# An antibody Fv against a DUF4160 domain-containing protein

Target, the DUF4160 domain-containing protein of Roseateles chitosanitabidus (residues written without a prefix): MRDSRTVTVPPEGACRSATIAPESVPTLARLPKSRLVMHRRDHPPPHLHIYANDGDEAIMDIRTLHLIGGAVRPATLQEARVWASQNQALLMSTWRAMHQ

Starting Fv (heavy chain H: and light chain L:, each numbered sequentially): VH: QVQLVQSGAEVKKPGASVKVSCKASGYTFYRYFLSWVRQAPGQGIEWMGWINPQEGQTNYAQKVQGRVTMTTDRSTSTAYMDLRSLRSDDTAVYYCARFYRPFPGMRKERKEKDVWGQGTTVTVSS VL: DVVMTQSPLSLPVTLGQPASISCRSSQSLDSSYGFTQLNWFQQRPGQSPRRLIYKVSKRASGVPDRFSGSGSGTDFTLKISRVEAEDVGFYYCMQENFRTLTFGGGTKVEIK

Here is the predicted structure of the unmutated complex.
């Protein structure tokens, strides 16, 4: 089941990122082959995580839409990239809200 | 069995370019980033950059940014490192390597071993 | 880029005695985001480097328990509890994050 409108912004208040464990994992989207997630991070480029149903994991730069870590199968990557390309403005605003 | 086999030694003059190849076998080539490192005689290890064969995305060490290009050919499972405008201090053994690379939020621990190519000696002399 | 500084550069040791190698980073490697990793590599004479320690203190497969790693922030240590002849060679710390990998300058361990 796909929910392309699912975007969860974690609670504000993680201002001491060096000592704080990552926030609970908010789901940006549930796609047929994967789940897209955004985490809090100190100094990375804006990115999202791809957690594939088959257990593959990767991270994607939300500005370039290229993988910057890990690997997922080509069909999973294509699906995630299409969704991300259609939602880049939302991804950037969500990132800014989570990483003030 | 996972292998990285590199091209042979090169002797170059300052100002020239060198292109080193690294043929991978024994694993699914597109699934792993490949790094290039070098080691000058009697010196430590210096990382030069990585490439993601799935998409061709690269990231280069600042010291070689602008002089290096890393590419792959997925049909032959081969990576290439092209270093331009060679100087005498580029004399080194160049290695391709498949490092285990964690990333933020990684859930699964990958315990795959690092794999190194045999090395390619590049000598830059006048 | 993160700069990794090792000391000492040369470490003559007596067989059976402990050895300690220090590594300092130009930036804190403490991280709530979990992707910055501190590793130690060993390079025996004439061989390719091998990973000894990952995630600061975890031994890689096949690494003897006489090797241990510790540290946090900017300061990290590799210890060999009892040096053996096969431990001769170079040791490198290495930090990695999703963008870059950076090696320290290396420490030569030799038997005196």
């Amino acid at each position: 089941m796909r929910d392309s409108r699912t975007v969860t912004v974690p609670p504000e208040g993680a201002c001491r990122s060096a000592t704080i464990a990552p926030e609970s994992v908010p789901t940006l989207a549930r796609l047929p082959k994967s789940r897209l997630v955004m985490h809090r991070r100190d100094h990375p480029p804006p990115h999202l995580h791809i957690y594939a149903n088959d257990g593959d994991e990767a991270i994607m730069d939300i500005r370039t839409l290229h993988l910057i870590g890990g690997a997922v199968r080509p069909a999973t990557l294509q699906e995630a990239r299409v969704w991300a390309s259609q939602n880049q403005a939302l991804l950037m605003s969500t990132w800014r809200a989570m990483h003030q | 069995q996972v292998q990285l086999v590199q091209s042979g030694a090169e002797v170059k003059k300052p100002g020239a370019s060198v292109k080193v190849s690294c043929k991978a076998s024994g694993y699914t080539f597109y699934r792993y980033f490949l790094s290039w490192v070098r080691q000058a005689p009697g010196q430590g290890i210096e990382w030069m950059g990585w490439i993601n064969p799935q998409e061709g995305q690269t990231n280069y060490a600042q010291k070689v940014q602008g002089r290096v290009t890393m590419t792959t050919d997925r049909s032959t499972s081969t990576a290439y490192m092209d270093l331009r405008s060679l100087r005498s201090d580029d004399t080194a053994v160049y290695y391709c390597a498949r490092f285990y690379r964690p990333f933020p939020g990684m859930r699964k621990e990958r315990k795959e071993k690092d794999v190194w190519g045999q090395g390619t000696t590049v000598t830059v002399s006048s | 880029d993160v700069v990794m500084t090792q000391s000492p550069l040369s470490l003559p040791v007596t067989l059976g005695q402990p050895a300690s190698i220090s590594c300092r980073s130009s930036q804190s490697l403490d991280s709530s985001y979990g992707f910055t990793q501190l590793n130690w590599f060993q390079q025996r004479p004439g061989q390719s480097p091998r990973r000894l320690i990952y995630k600061v203190s975890k031994r890689a497969s096949g690494v003897p328990d006489r090797f241990s790693g510790s540290g946090s922030g900017t300061d990290f240590t590799l210890k060999i509890s009892r040096v053996e002849a096969e431990d001769v060679g170079f040791y490198y710390c290495m930090q990695e994050n999703f963008r870059t990998l950076t090696f320290g300058g290396g420490t030569k361990v030799e038997i005196k």

Every structure and every effect on binding described here was predicted by computer, and none was measured.

## CDR-H1 and CDR-H2 along the H66–G70 loop

The first mutant, H:F33W+H:N52S, was predicted to bind worse than the starting design. In CDR-H1, H:F33 had rested against I68 and G69. Tryptophan kept these contacts, reached L67 and hydrogen-bonded to the G70 backbone. Serine gave up the marginal contact of H:N52 with L67, and the backbone hydrogen bond from H:P104 to H49 disappeared. The contacts did not explain why the losses outweighed the gains, and the starting design remained the current lead.

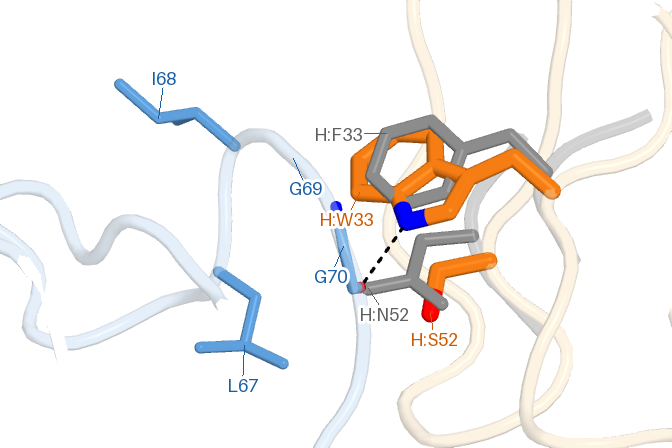
H:F33W and H:N52S near target residues L67, I68, G69 and G70, with old side chains gray, new ones orange and the target's residues blue. Each close-up shows one of several predicted models, with close polar atoms joined by dashes; the discussion ignores those that don't recur across predictions.

H:Q57W+L:L101Y ranked higher and became the current lead. In CDR-H2, glutamine had touched only H66, whereas the broad indole ring covered I68 too, plausibly burying more nonpolar surface. H:R101 also gained a hydrogen bond to the I68 backbone, although H:E55 lost contact with L67 and L77. Position L:101 made no lasting target contact as either residue, but an indirect contribution could not be excluded.

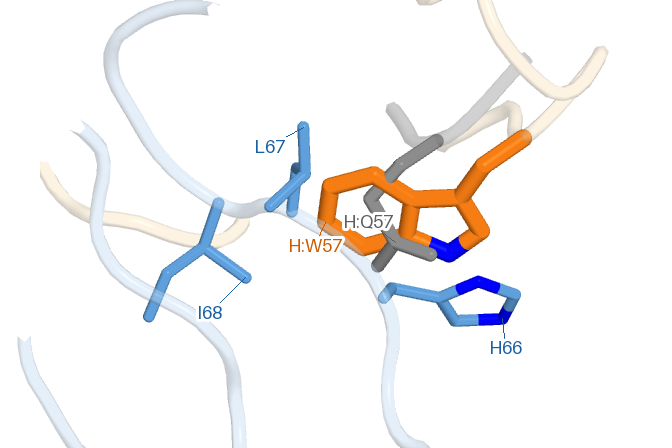
H:Q57W beside target residues H66, L67 and I68.

H:W57Y+H:K108R was predicted to be beneficial, and both substitutions were carried forward. Tyrosine kept H66 and released I68, while H:E55 recovered L67 and L77. The smaller ring may have let CDR-H2 settle more closely against the target loop. In CDR-H3, arginine preserved the backbone hydrogen bond that lysine had made to E57. Neither change was tested alone, so the credit belonged to the pair.

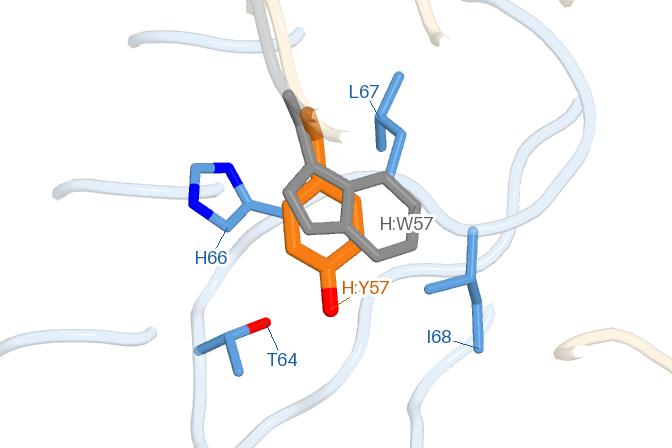
H:W57Y with target residues T64, H66, L67 and I68.

## CDR-H3 and its neighbors around E57

H:Y57R+H:F103Y ranked far lower than the current lead. H:F103 had lain across H49, E57, A58, I59 and G69. Tyrosine hydrogen-bonded to E57 and reached G70, but left H49 and A58. Arginine still touched H66, yet H:E55 lost its hydrogen bond to that histidine, and H:F33 came away from I68 and G69. The new polar interaction was apparently poor compensation for the disturbed packing.

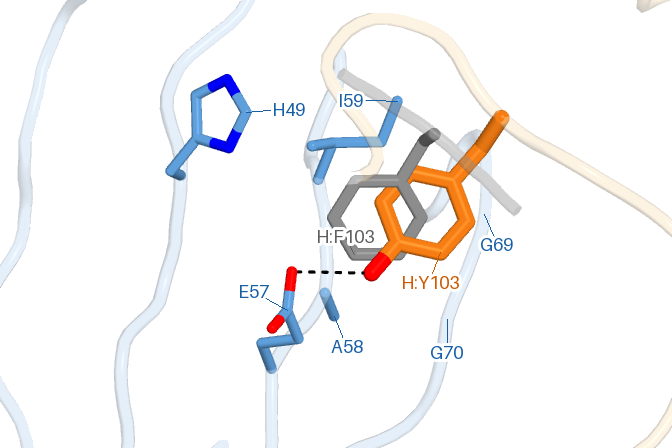
H:F103Y among target residues H49, E57, A58, I59, G69 and G70.

A large deleterious effect was predicted for H:R101M+L:Y33D. Methionine has no side-chain hydrogen-bond donor, and the bond from H:R101 to the I68 backbone vanished. In CDR-L1, aspartate exchanged the tyrosine's contacts with R41 and D42 for a hydrogen bond to H39. The Fv shifted, separating H:Y30 from P74 and H:Q54 from L77. Either lost anchor could have caused the movement.

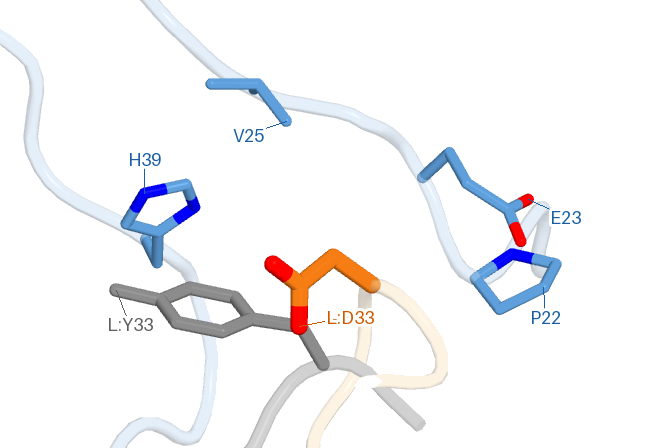
L:Y33D near target residues P22, E23, V25 and H39, with the old binder overlaid on the new pose.

H:M106R+H:R107Q was predicted to bind much worse. H:R107 had lain against Y51 and E57 and made a backbone hydrogen bond to E57, despite the nearby positive charge of R35. Glutamine relieved that repulsion but held no stable contact, and arginine at H:106 only grazed G55 and E57. The pose changed, H:F103 left H49 and I59, and H:G105 lost its backbone hydrogen bond to Y51. The long side chain at H:107 may therefore have helped seat the whole loop.

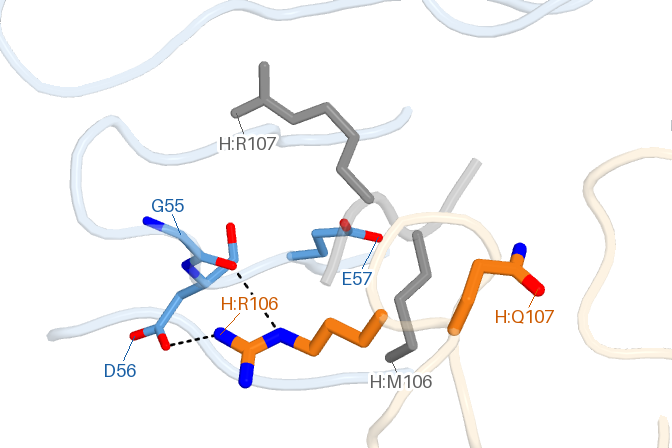
H:R107Q and H:M106R near target residues G55, D56 and E57, with the old binder overlaid on the new pose.

The mutant H:Y30L+H:F103P ranked lower. Leucine lost the contact that H:Y30 had made with P74. Proline, compact and restrictive for the backbone, touched only I59 and G70, a small footprint beside that of phenylalanine. The Fv moved, and H:Q54 lost its hydrogen bond to the V72 backbone. New contacts, including H:W50 with I68, were not enough to offset the changes.

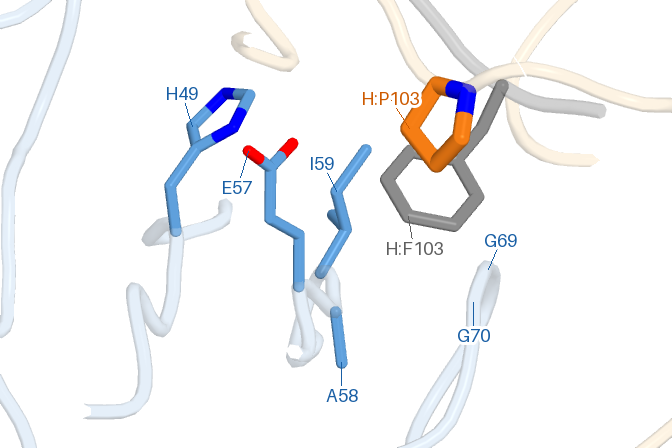
H:F103P with target residues H49, E57, A58, I59, G69 and G70.

H:Y57K+H:F103G was predicted to be strongly deleterious. The Fv could not be placed reliably on the target, so no new contacts could be read. Lysine replaced the ring against H66, and glycine removed the side chain that had stretched from H49 to G69. Losing both aromatic surfaces, while making CDR-H3 more flexible, was a plausible cause.

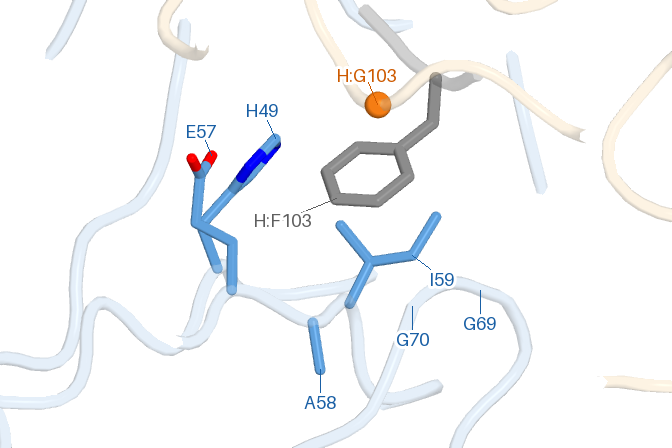
H:F103G near target residues H49, E57, A58, I59, G69 and G70, with the mutant superimposed on the earlier design's pose.

H:M106Y+H:R108Y also ranked far lower. Tyrosine at H:106 turned a glancing contact with E57 into a firmer one. Tyrosine at H:108 touched T6, P10, P11, A14 and E57, but the backbone hydrogen bond from this position to E57 was gone. In the shifted pose, H:F103 left E57 and H:E55 left L77. The added contact with the target's N-terminal segment seemed to come at the expense of the established site.

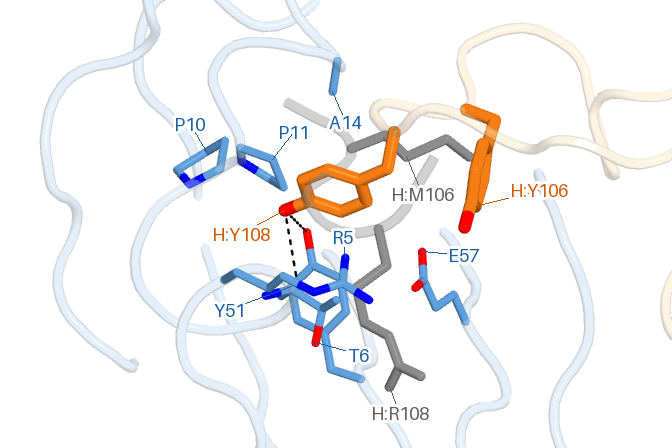
H:R108Y and H:M106Y with target residues R5, T6, P10, P11, A14, Y51 and E57, the old binder overlaid on the new pose.

Much worse binding was predicted for H:F33T+H:G105I, and no dependable complex emerged. Threonine was probably too short to replace the ring against I68 and G69. H:G105 had approached Y51 closely enough for a backbone hydrogen bond, an arrangement that bulky, beta-branched isoleucine could obstruct. Without a trustworthy structure, both explanations remained inferences.

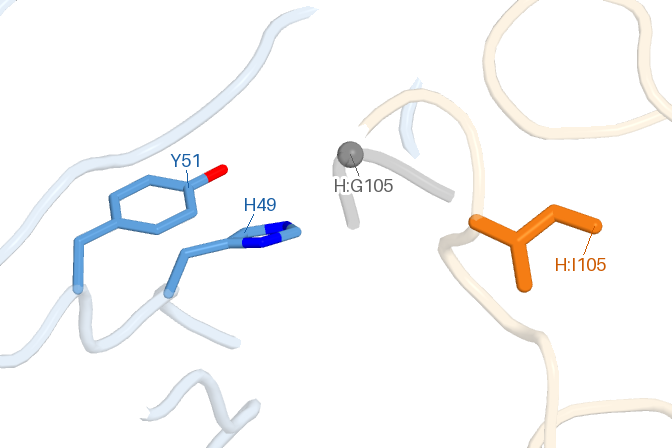
H:G105I near target residues H49 and Y51, with the mutant superimposed on the earlier design's pose.

## The H39–P44 loop and the heavy-chain contacts

L:S31I+L:Y33F was predicted to be neutral and was not adopted. Isoleucine reached H43, where serine had made no lasting contact. Phenylalanine lay against H39, whereas tyrosine had touched R41 and D42. At least in this pairing, the hydroxyl at L:33 appeared dispensable when the ring was kept.

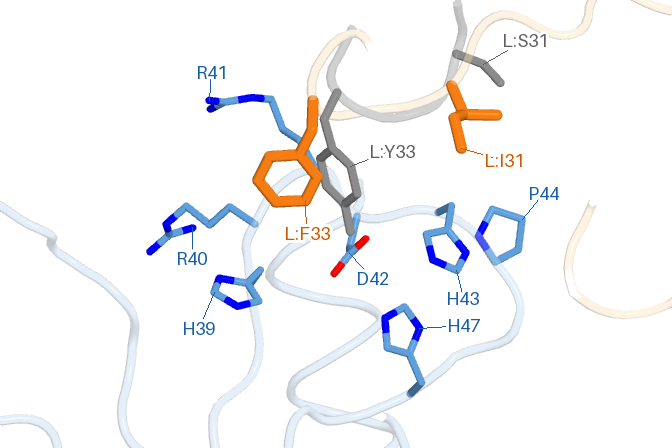
L:Y33F and L:S31I beside target residues H39, R40, R41, D42, H43, P44 and H47.

H:Y57I+H:P104S ranked far lower, with a binding mode too uncertain to interpret. Isoleucine removed the aromatic face next to H66. H:P104 had only brushed H49, so any importance it had probably lay in holding the backbone between H:F103 and H:G105 in shape. Serine would have relaxed that constraint.

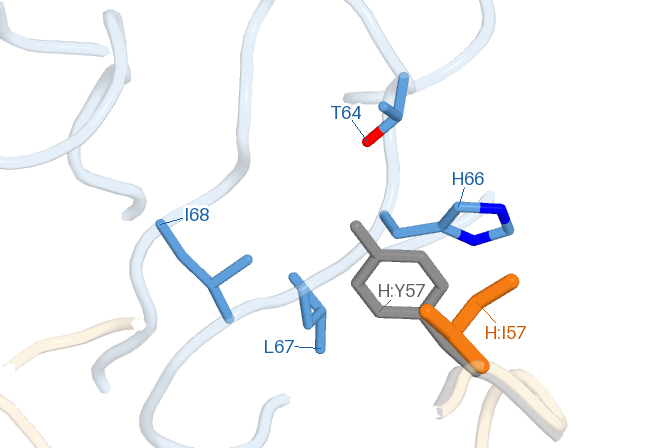
H:Y57I near target residues T64, H66, L67 and I68, with the mutant superimposed on the earlier design's pose.

H:G105R+L:S32D was predicted to be deleterious. Arginine kept the backbone hydrogen bond to Y51, reached H39 and bonded to the backbones of R40 and R41. Aspartate came only into marginal contact with R41, where serine had held none. However, H:F103 lost H49, E57 and A58. Accommodating a side chain at H:105 may have displaced a more valuable neighbor.

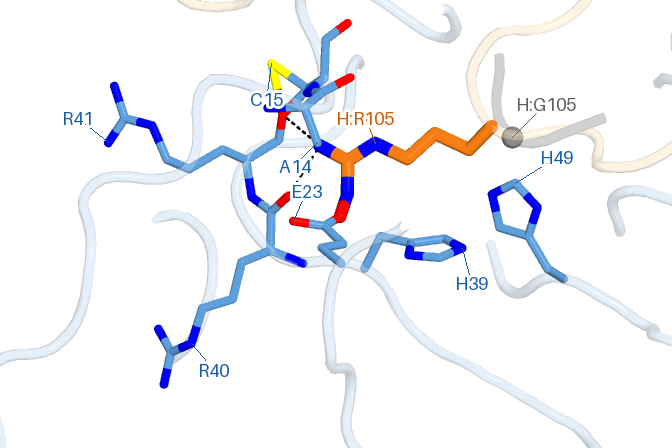
H:G105R with target residues A14, C15, E23, H39, R40, R41 and H49.

H:Y30T+L:N97M was predicted to bind better and became the current lead. Threonine gave up P74, showing that this contact was not essential. In CDR-L3, asparagine had held no stable contact, whereas methionine lay against H43, a reasonable match between a flexible nonpolar chain and an imidazole face. H:F33 also gained L67, H:Y57 gained T64 and H:R108 gained G55. The pair may have improved the fit across the interface, although the individual contributions were unresolved.

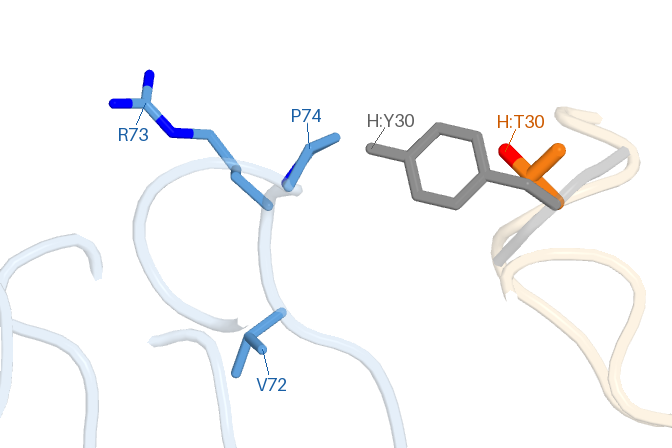
H:Y30T beside target residues V72, R73 and P74.

H:Y57Q+H:R107L ranked far below this new lead and gave no reliable placement. Glutamine replaced the ring that now covered T64 and H66. Leucine replaced the arginine that lay along Y51 with its backbone bonded to E57. The starting design had bound in a defined predicted pose with glutamine at H:57, so suspicion fell more on H:R107L, though it was not isolated.

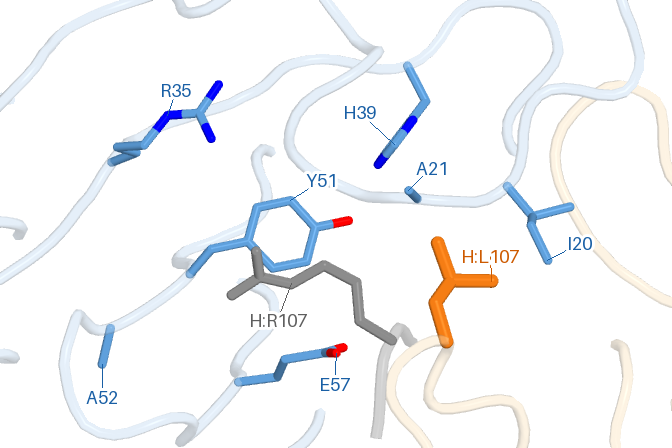
H:R107L with target residues I20, A21, R35, H39, Y51, A52 and E57.

H:F33W+L:Y33D was predicted to be strongly deleterious. Tryptophan again hydrogen-bonded to the G70 backbone, but lost the L67 contact that phenylalanine now made. L:Y33 had been resting on H39 and R40 and bonding to the R40 backbone, and aspartate retained none of this. H:Y57 also left T64. Both substitutions had appeared in lower-ranking mutants before, which counted against each without separating their effects.

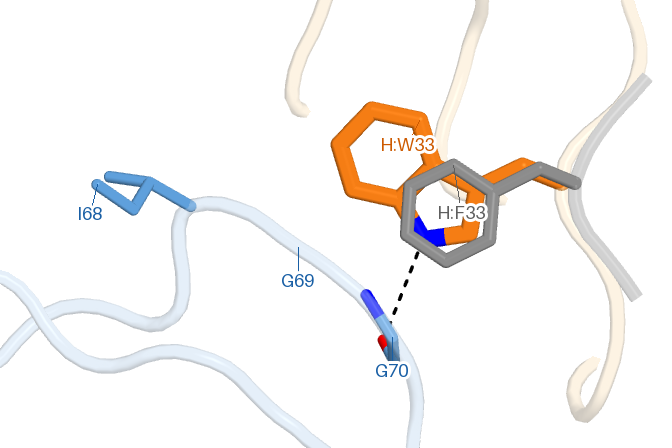
H:F33W near target residues I68, G69 and G70, with the old binder overlaid on the new pose.

H:G105D+L:Y33G ranked lower. Aspartate lost the backbone hydrogen bond to Y51, perhaps because a charged side chain fitted poorly so near the strand that carries acidic E57. Glycine at L:33 abandoned H39 and R40. The Fv shifted, and the effects reached the other side of the site, where H:F33 lost L67, H:Y57 lost T64 and H:R101 lost its bond to the I68 backbone.

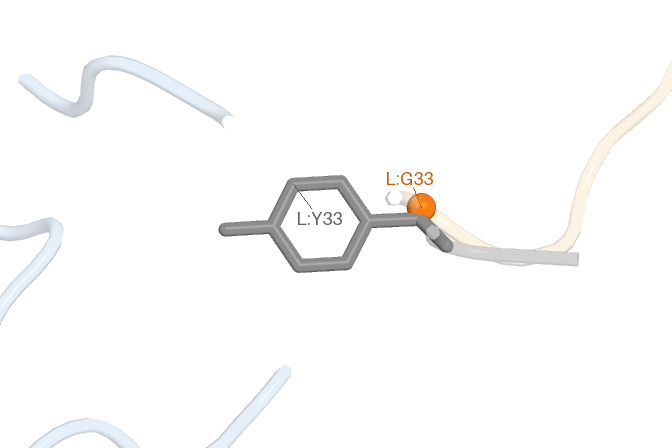
L:Y33G with the old binder overlaid on the new pose and no target residue near enough to be drawn.

## What the target wants from a binder

The best design overall was the lead obtained with H:Y30T+L:N97M. Relative to the start it carried H:Y30T+H:Q57Y+H:K108R+L:N97M+L:L101Y, and it was predicted to bind far better, with a confidently modelled interface.

Final Fv: VH: QVQLVQSGAEVKKPGASVKVSCKASGYTFTRYFLSWVRQAPGQGIEWMGWINPQEGYTNYAQKVQGRVTMTTDRSTSTAYMDLRSLRSDDTAVYYCARFYRPFPGMRRERKEKDVWGQGTTVTVSS VL: DVVMTQSPLSLPVTLGQPASISCRSSQSLDSSYGFTQLNWFQQRPGQSPRRLIYKVSKRASGVPDRFSGSGSGTDFTLKISRVEAEDVGFYYCMQEMFRTYTFGGGTKVEIK

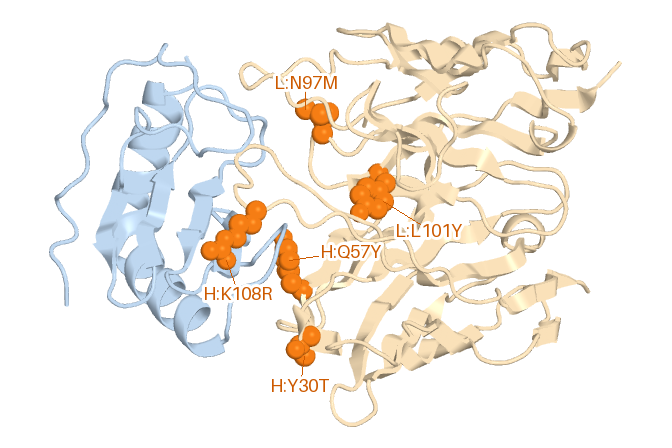
The whole final complex, with the target pale blue, the binder pale orange and side chains that differ from the start shown as orange spheres.

Since substitutions were always tested in pairs, the preferences for single positions were inferences. At the target's strands, the predictions favored phenylalanine at H:103 across H49, E57, A58 and I59, followed by proline at H:104 and glycine at H:105, whose backbone bonded to Y51. They favored arginine at H:107 despite nearby R35, and a long basic residue at H:108, both bonding to E57 through the backbone.

Along T64–G69, they favored phenylalanine at H:33, an aromatic ring at H:57 and arginine at H:101 to hydrogen-bond to the I68 backbone. The salt bridges from H:R31 to D56 and from H:E55 to R81, and the bond from H:Q54 to the V72 backbone, were present in both the starting and final designs, but those residues were never varied. At the H39–P44 loop, the favored arrangement had an aromatic residue at L:33, with methionine at L:97 and phenylalanine at L:98 against H43.

The predictions argued against removing these aromatic rings, enlarging H:F33 or H:F103, adding a side chain at H:105, and replacing the CDR-H3 arginines with uncharged residues. Above all, they disfavored buying a new hydrogen bond or peripheral contact at the cost of the fit of CDR-H3 against the target's strands.